# Editing a minibinder against a Methanocella ferredoxin

The target is a 2Fe-2S Rieske-type ferredoxin from Methanocella.

Target sequence: MVYTKVAKTADIQPGTIKGFVIDGKKIAVANVDGQFFSIEDSCPHQKQPLSQGMMMGNVVMCLYHGYRVDLTTGESLNTANERVKTYPAKVEGDDILIDV

Starting binder: GLEEQIRDARGKIARLKRAAEYRRRKLRDNPDMPPEERRETEELLRLFLEEIRKTEARLRRLEERLARQ

This is the structural model for those sequences.
């Protein structure tokens, strides 16, 4: 698959999350203590963007209903066996690349 | 850069304030709310207010750094 550059590492500070649209897909990229993770930028509840939520360590919480997702795995903390799609992310130099 | 981080922090604060205000209204307008729902709403409000305070502190530090450029 093809990695796409989405941002510079400096553009997404530790403890922050940012939304992107890549190939028509809504993707959230989070910096969790210097490591970058990417997930589908859509909360299952009302399709609210997770990138507009609140990070708490490796967890992001949607502001609408408090739905929580583990950023490192895509797993829901509210609903057993529910996941948000994840995309492989890597850093090359100063560039964050996502395999969409 | 610093300017983008400032804009992001301001946007985050605005979203959190709207989410907090929604919860304040929900609590005010629904005195017969089920106890579990009330506890969850109060906890979300507390979490949002705490995050607002933290983000406002970070915003002040960013603004101070920009002013020193």
């Amino acid at each position: 698959m093809v990695y796409t550059k989405v941002a510079k590492t400096a553009d997404i500070q530790p403890g922050t999350i940012k939304g992107f649209v890549i190939d028509g897909k809504k993707i959230a990229v989070a910096n969790v203590d210097g490591q970058f993770f990417s997930i589908e930028d859509s909360c299952p509840h009302q399709k609210q963007p997770l990138s507009q939520g609140m990070m708490m360590g490796n967890v992001v919480m949607c502001l609408y209903h408090g739905y929580r997702v583990d950023l490192t795995t895509g797993e829901s903390l509210n609903t057993a066996n529910e996941r948000v799609k994840t995309y492989p992310a890597k850093v090359e130099g100063d560039d964050i690349l996502i395999d969409v | 850069g610093l300017e983008e981080q400032i804009r992001d922090a301001r946007g985050k604060i605005a979203r959190l304030k709207r989410a907090a205000e929604y919860r304040r209204r929900k609590l005010r307008d629904n005195p017969d709310m089920p106890p579990e729902e009330r506890r969850e709403t109060e906890e979300l409000l507390r979490l949002f207010l705490e995050e607002i305070r933290k983000t406002e502190a970070r915003l002040r530090r960013l603004e101070e750094r920009l002013a020193r450029q």

Every structure here is modeled, and every verdict on binding is a prediction drawn from those models, not a measurement.

## Round 1: F to V at position 48

The starting binder is our first incumbent, the design to beat. Its F48, on the second helix, rests against the target's M54, M61 and L63. Does valine there leave the binder gripping the target better or worse?

Worse, by prediction, so the incumbent stays. V48 only grazes M54. With nothing else changed, shrinking the ring probably leaves this hydrophobic patch underfilled.

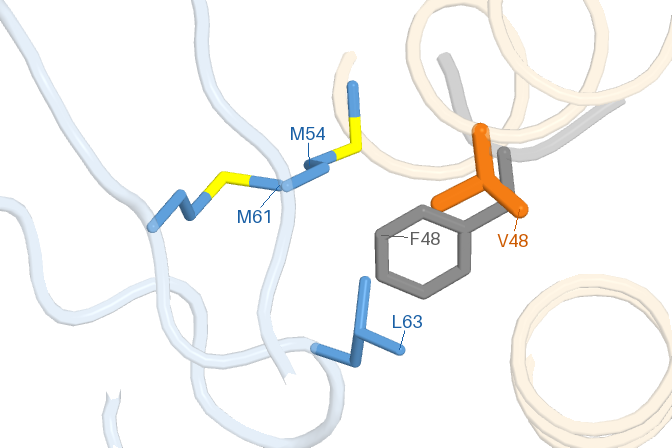
F to V at position 48 beside target M54, M61 and L63, with the old side chain gray, the new one orange and target residues blue. Dashes in these pictures mark polar contacts in a single prediction; the discussion ignores those that don't recur across predictions.

## Round 2: R to E at position 15

On the binder's first helix, R15 lies against target Q52 and hydrogen bonds to its side chain and backbone. Would glutamate damage the interface?

Yes, predicted binding suffers, and the model cannot place the binder reliably. Glutamate is shorter and cannot donate hydrogen bonds as arginine does, which may explain the loss.

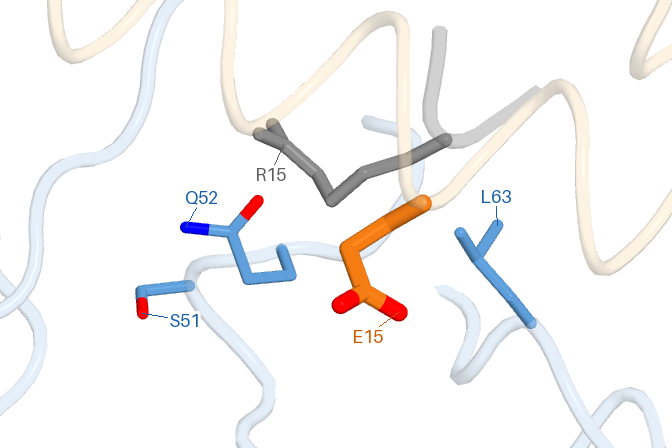
R to E at position 15, with target S51, Q52 and L63.

## Round 3: E to H at position 4, L to V at position 44

The binder's E4 forms a salt bridge with target K18, near the like-charged D11, while its L44 leans on target M61. Do histidine and valine help or harm?

They harm predicted binding badly, and no dependable pose emerges. Valine's shorter reach could matter, but we cannot divide the blame between the edits.

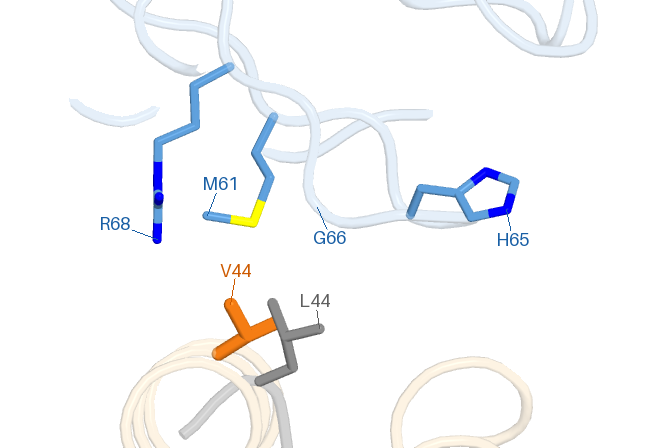
L to V at position 44, with target M61, H65, G66 and R68.

## Round 4: E to A at position 51

E51, on the binder's second helix, lies along target M54. Is the design with alanine better or worse than the incumbent?

Far worse, says the prediction, with the binder's placement uncertain. Glutamate has a carbon stem that can cover methionine while its tip stays in water, and alanine probably gives up that arrangement.

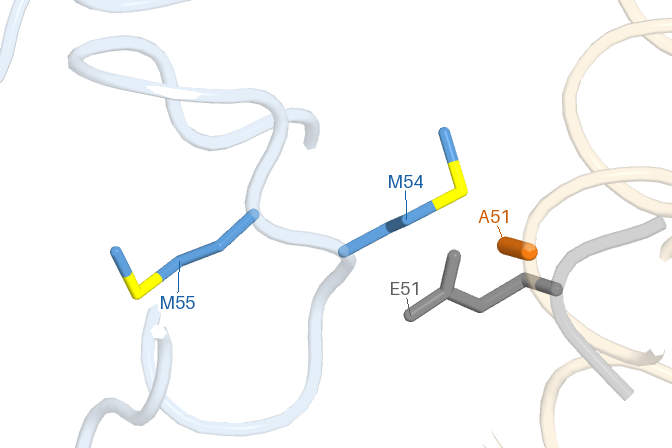
E to A at position 51, with target M54 and M55.

## Round 5: E to Q at position 4, L to R at position 47

The binder's E4 pairs with target K18, and its L47 brushes target M54, M61 and R68. Would glutamine and arginine weaken the interface?

Yes, predicted binding falls steeply, and the model settles on no clear pose. A positive charge near R68 and the methionines is a plausible problem, though this pair does not isolate it.

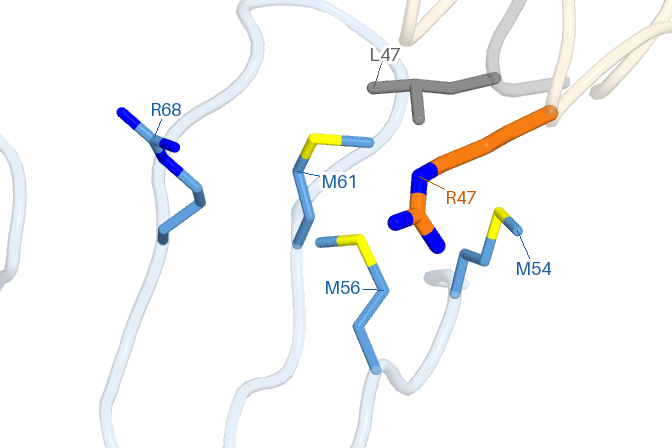
L to R at position 47, with target M54, M56, M61 and R68.

## Round 6: R to E at position 23

From the first helix, the binder's R23 hydrogen bonds to the backbone of target L63 and Y64. Plainly put, does glutamate help or harm?

It harms predicted binding and leaves the pose in doubt. Backbone carbonyls in that loop likely want a donor, which glutamate cannot supply.

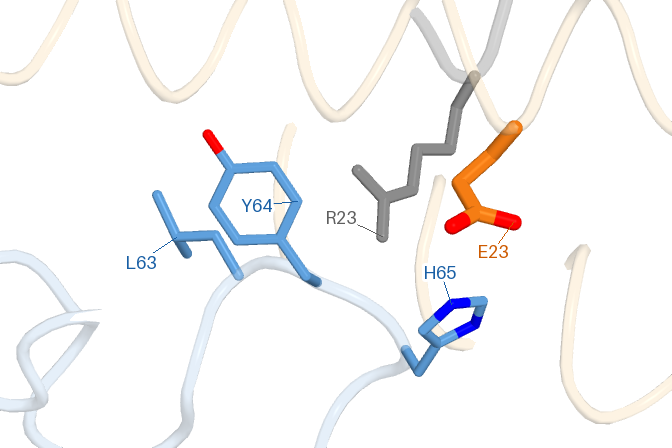
R to E at position 23, with target L63, Y64 and H65.

## Round 7: R to P at position 15, L to Y at position 44

The binder's R15 holds target Q52, and its L44 meets target M61. With proline and tyrosine, does the design fare better or worse than the incumbent?

Worse, in the model. P15 merely skims Q52 and L63, while Y44 reaches M61 and G66. The binder's K12 also gains a hydrogen bond to the backbone of target I17, and its L47 settles against M54. Losing arginine's bonds and putting proline in a helix may outweigh those gains.

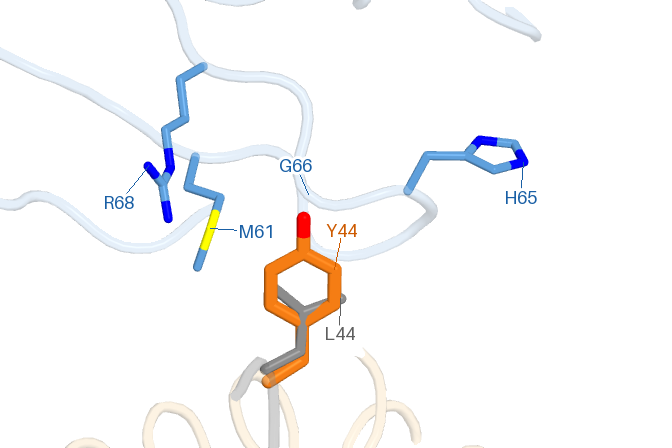
L to Y at position 44, with target M61, H65, G66 and R68.

## Round 8: E to K at position 51

The binder's E51 sits against target M54. Would reversing its charge hurt?

Yes, binding is predicted to weaken, although K51 still lies against M54. Its long stem may explain why it fares less badly than alanine, but the contacts do not show why glutamate is preferred.

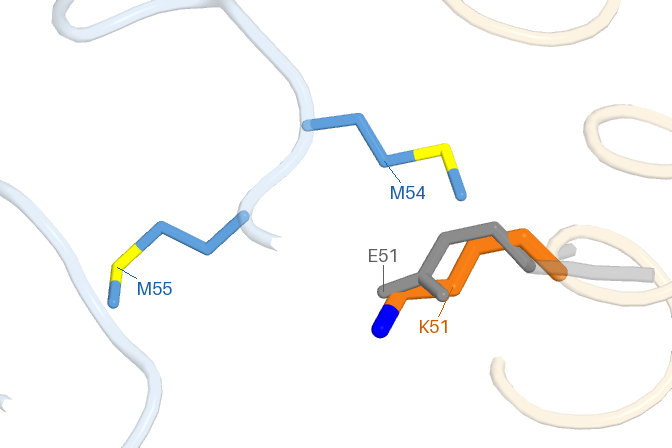
E to K at position 51, with target M54 and M55.

## Round 9: K to L at position 12

K12, on the binder's first helix, has no lasting contact with the target. Does leucine help or harm?

It helps predicted binding, and this design becomes the incumbent. L12 lightly touches target Q52 and G53, and the binder's D8 gains a salt bridge with target K18. Removing a positive charge may let this stretch of helix sit more comfortably near K18.

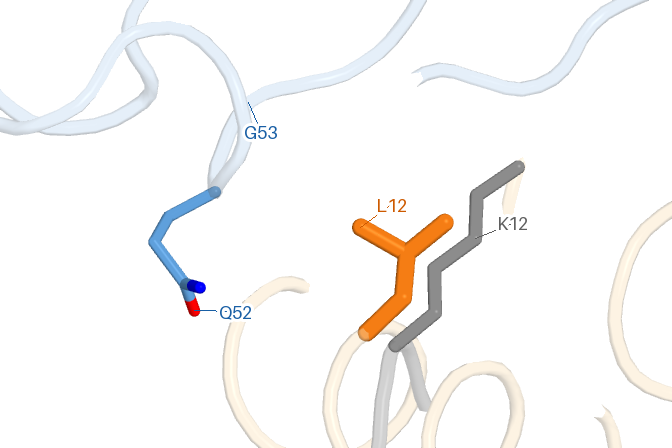
K to L at position 12, with target Q52 and G53.

## Round 10: E to A at position 4

The binder's E4 still forms its salt bridge with target K18. Is alanine better or worse?

Neither: predicted binding looks about equal, and the incumbent keeps E4. A4 makes no persistent contact, so this bridge seems dispensable, perhaps because the binder's D8 now pairs with K18 too.

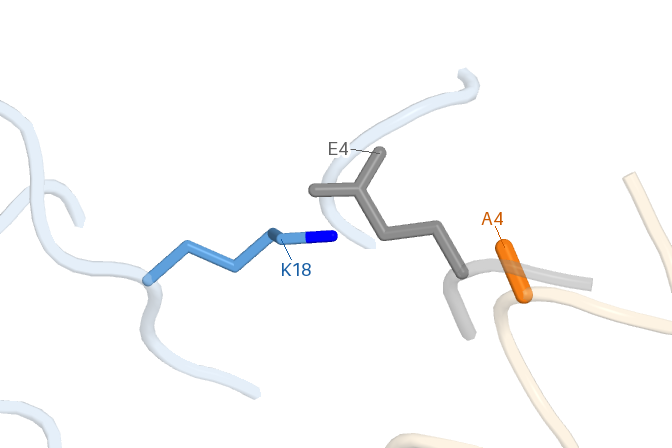
E to A at position 4, with target K18.

## Round 11: E to L at position 51

The binder's E51 covers target M54, a hydrophobic neighbor. Would leucine damage the interface?

Yes, severely by prediction, and the binder finds no reliable placement. Greasiness is evidently not enough. Taken with alanine and lysine, this suggests a need for a long side chain with a polar tip, preferably acidic.

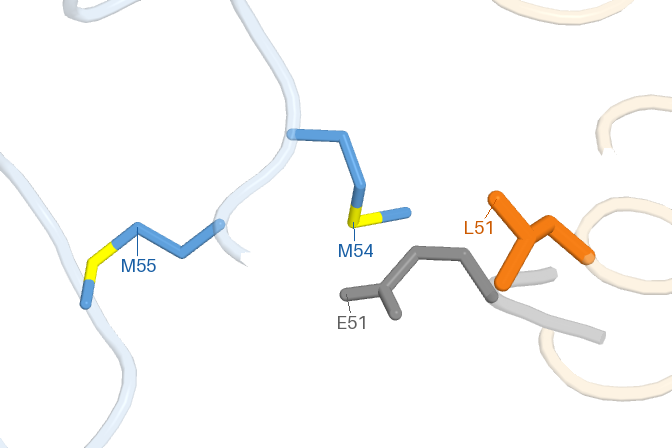
E to L at position 51, with target M54 and M55.

## Round 12: L to R at position 12

The binder's L12 brushes target Q52 and G53. Does arginine help or harm?

It does great harm to predicted binding. R12 gains a hydrogen bond to the G53 backbone, but the bridge between binder D8 and target K18 disappears. That bridge was also absent with lysine at 12, so a positive charge here may disrupt it.

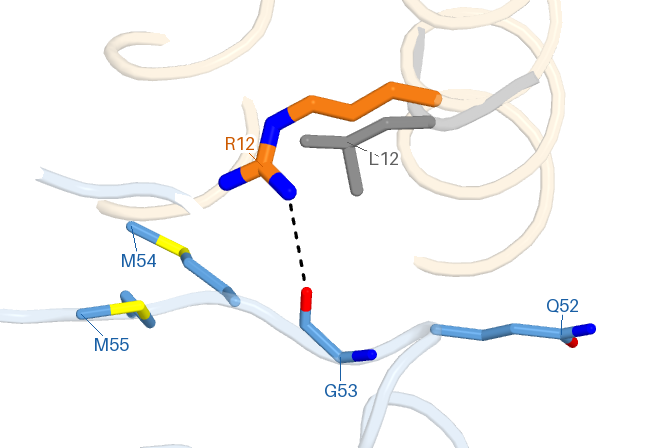
L to R at position 12, with target Q52, G53, M54 and M55.

## Round 13: R to Q at position 15, L to F at position 44

The binder's R15 hydrogen bonds to target Q52, and its L44 rests on target M61. With glutamine and phenylalanine, does the binder hold the target more or less firmly than the incumbent does?

Far less firmly, as modeled, with no trustworthy pose. Every replacement of R15 has accompanied a loss, suggesting that its reach and donors matter, but F44 may contribute too.

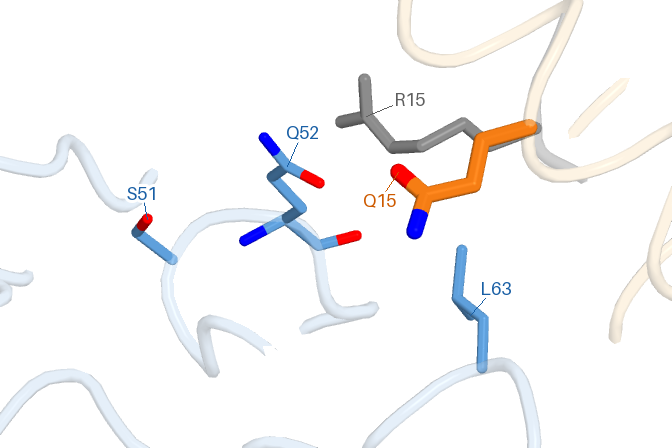
R to Q at position 15, with target S51, Q52 and L63.

## Round 14: Q to H at position 5

Near the start of the binder's first helix, Q5 hydrogen bonds to the backbone of target A10 and lies against Q13. Would histidine damage the interface?

No, binding is predicted to benefit, and H5 joins L12 in the new incumbent. It keeps those contacts and also presses against target D11. The flat ring probably covers more surface while still serving as a hydrogen-bond partner.

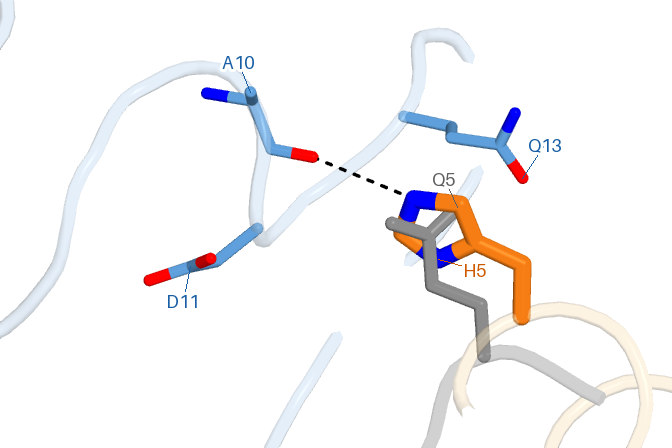
Q to H at position 5, with target A10, D11 and Q13.

## Round 15: E to D at position 40, L to F at position 44

On the binder's second helix, E40 makes no regular target contact, and L44 meets target M61. Do aspartate and phenylalanine help or harm?

They harm predicted binding greatly. D40 stays clear of the target and F44 reaches M61 and G66, so the contacts do not explain the loss. Aspartate may weaken the helix, or the new ring may crowd the binder's F48, one turn away.

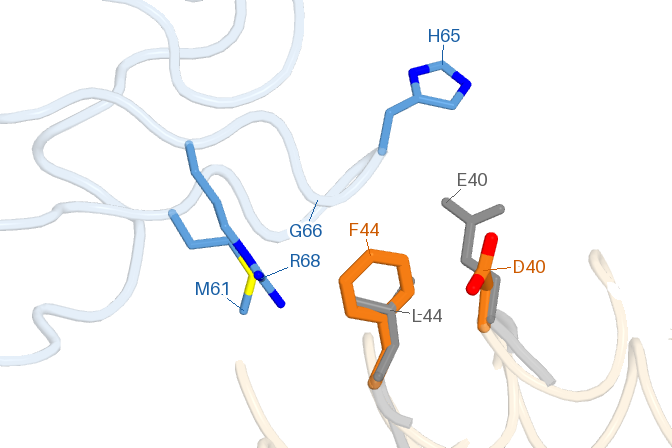
L to F at position 44 and E to D at position 40, with target M61, H65, G66 and R68.

## Round 16: E to I at position 4, L to I at position 44

The binder's E4 pairs with target K18, and its L44 leans on target M61. Is a design with isoleucine at both better or worse?

Worse, the model predicts. I4 only grazes K18, I44 loses steady contact, and the binder's R7 comes near the like-charged K18. Since alanine was tolerated at 4, losing the hold on M61 is a reasonable suspect, though unproven.

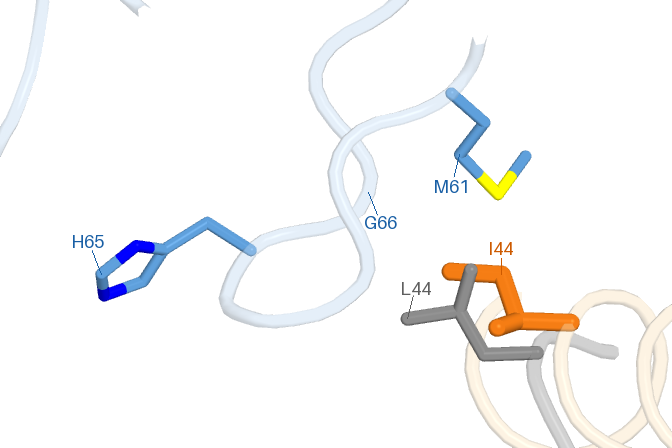
L to I at position 44, with target M61, H65 and G66.

## Round 17: L to G at position 16

L16, on the binder's first helix, sits against target L63. Would glycine hurt the interface?

Yes, predicted binding drops sharply. G16 hardly reaches M54 or L63, and the binder's F48 loses M54. New contacts from binder L12 to M54, L44 to G66 and L47 to M61 do not compensate. Glycine probably leaves a hollow and loosens the helix.

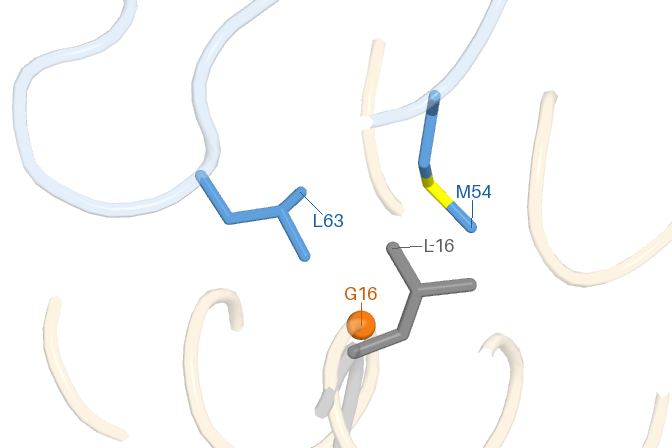
L to G at position 16, with target M54 and L63.

## Round 18: L to F at position 44, F to V at position 48

The binder's L44 touches target M61, while its F48 covers target M54, M61 and L63. Do phenylalanine and valine help or harm?

They help predicted binding, and both enter the incumbent. F44 spreads across M61, L63 and G66, V48 lightly touches the old F48 patch, and the binder's L47 gains target M56.

Each edit appeared earlier in losing designs. Together they move the ring one helical turn, and valine may make room for it. That remains an inference, since the earlier designs differed elsewhere too.

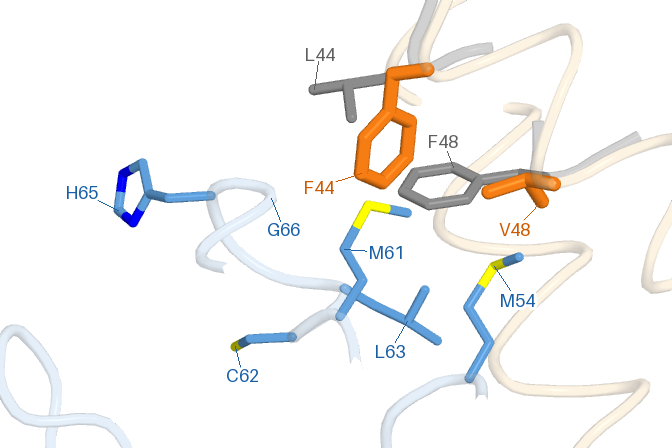
L to F at position 44 and F to V at position 48, with target M54, M61, C62, L63, H65 and G66.

## Round 19: D to E at position 8

The binder's D8 forms a salt bridge with target K18. Does the longer glutamate serve the binder better or worse?

Neither, as predicted binding is about the same, and D8 stays. E8 makes the same bridge, probably because flexible lysine accommodates either length.

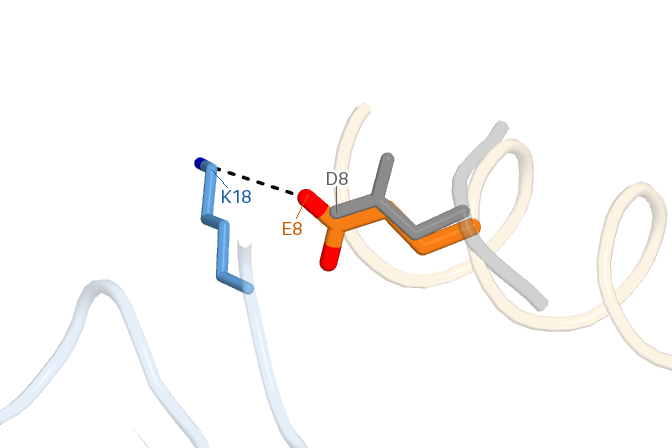
D to E at position 8, with target K18.

## What this target wants

The best design comes from round 18 and carries H5, L12, F44 and V48. It is predicted to bind far better than the start, with a confidently modeled interface.

Final binder: GLEEHIRDARGLIARLKRAAEYRRRKLRDNPDMPPEERRETEEFLRLVLEEIRKTEARLRRLEERLARQ

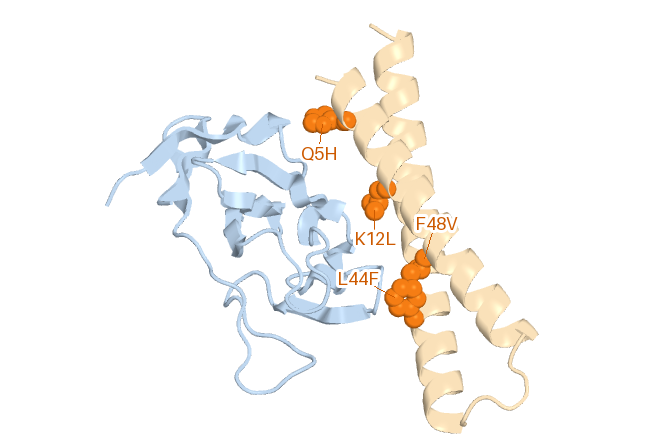
The whole final complex, with the target pale blue, the binder pale orange and side chains that differ from the start as orange spheres.

The predictions favor hydrophobic cover for the target's M54, M56, M61 and L63, supplied by the binder's L16, L47 and a single aromatic ring on the second helix. That ring does best as F44 paired with a small V48. Binder position 51, beside M54, favors glutamate over alanine, leucine or lysine.

Around that patch, the predictions favor arginine at binder positions 15 and 23, bonding to target Q52 and the backbone of L63 and Y64. They also favor histidine at 5 against target A10, D11 and Q13, and leucine at 12. Either acid serves at 8 opposite target K18, and with D8 bridging it, E4 appears optional.

They disfavor a positive charge at binder position 12, glycine at 16, glutamate at 15 or 23, and shrinking 48 on its own. Designs with rings at both 44 and 48, valine or isoleucine at 44, or arginine at 47 also fared poorly, though always with another edit alongside.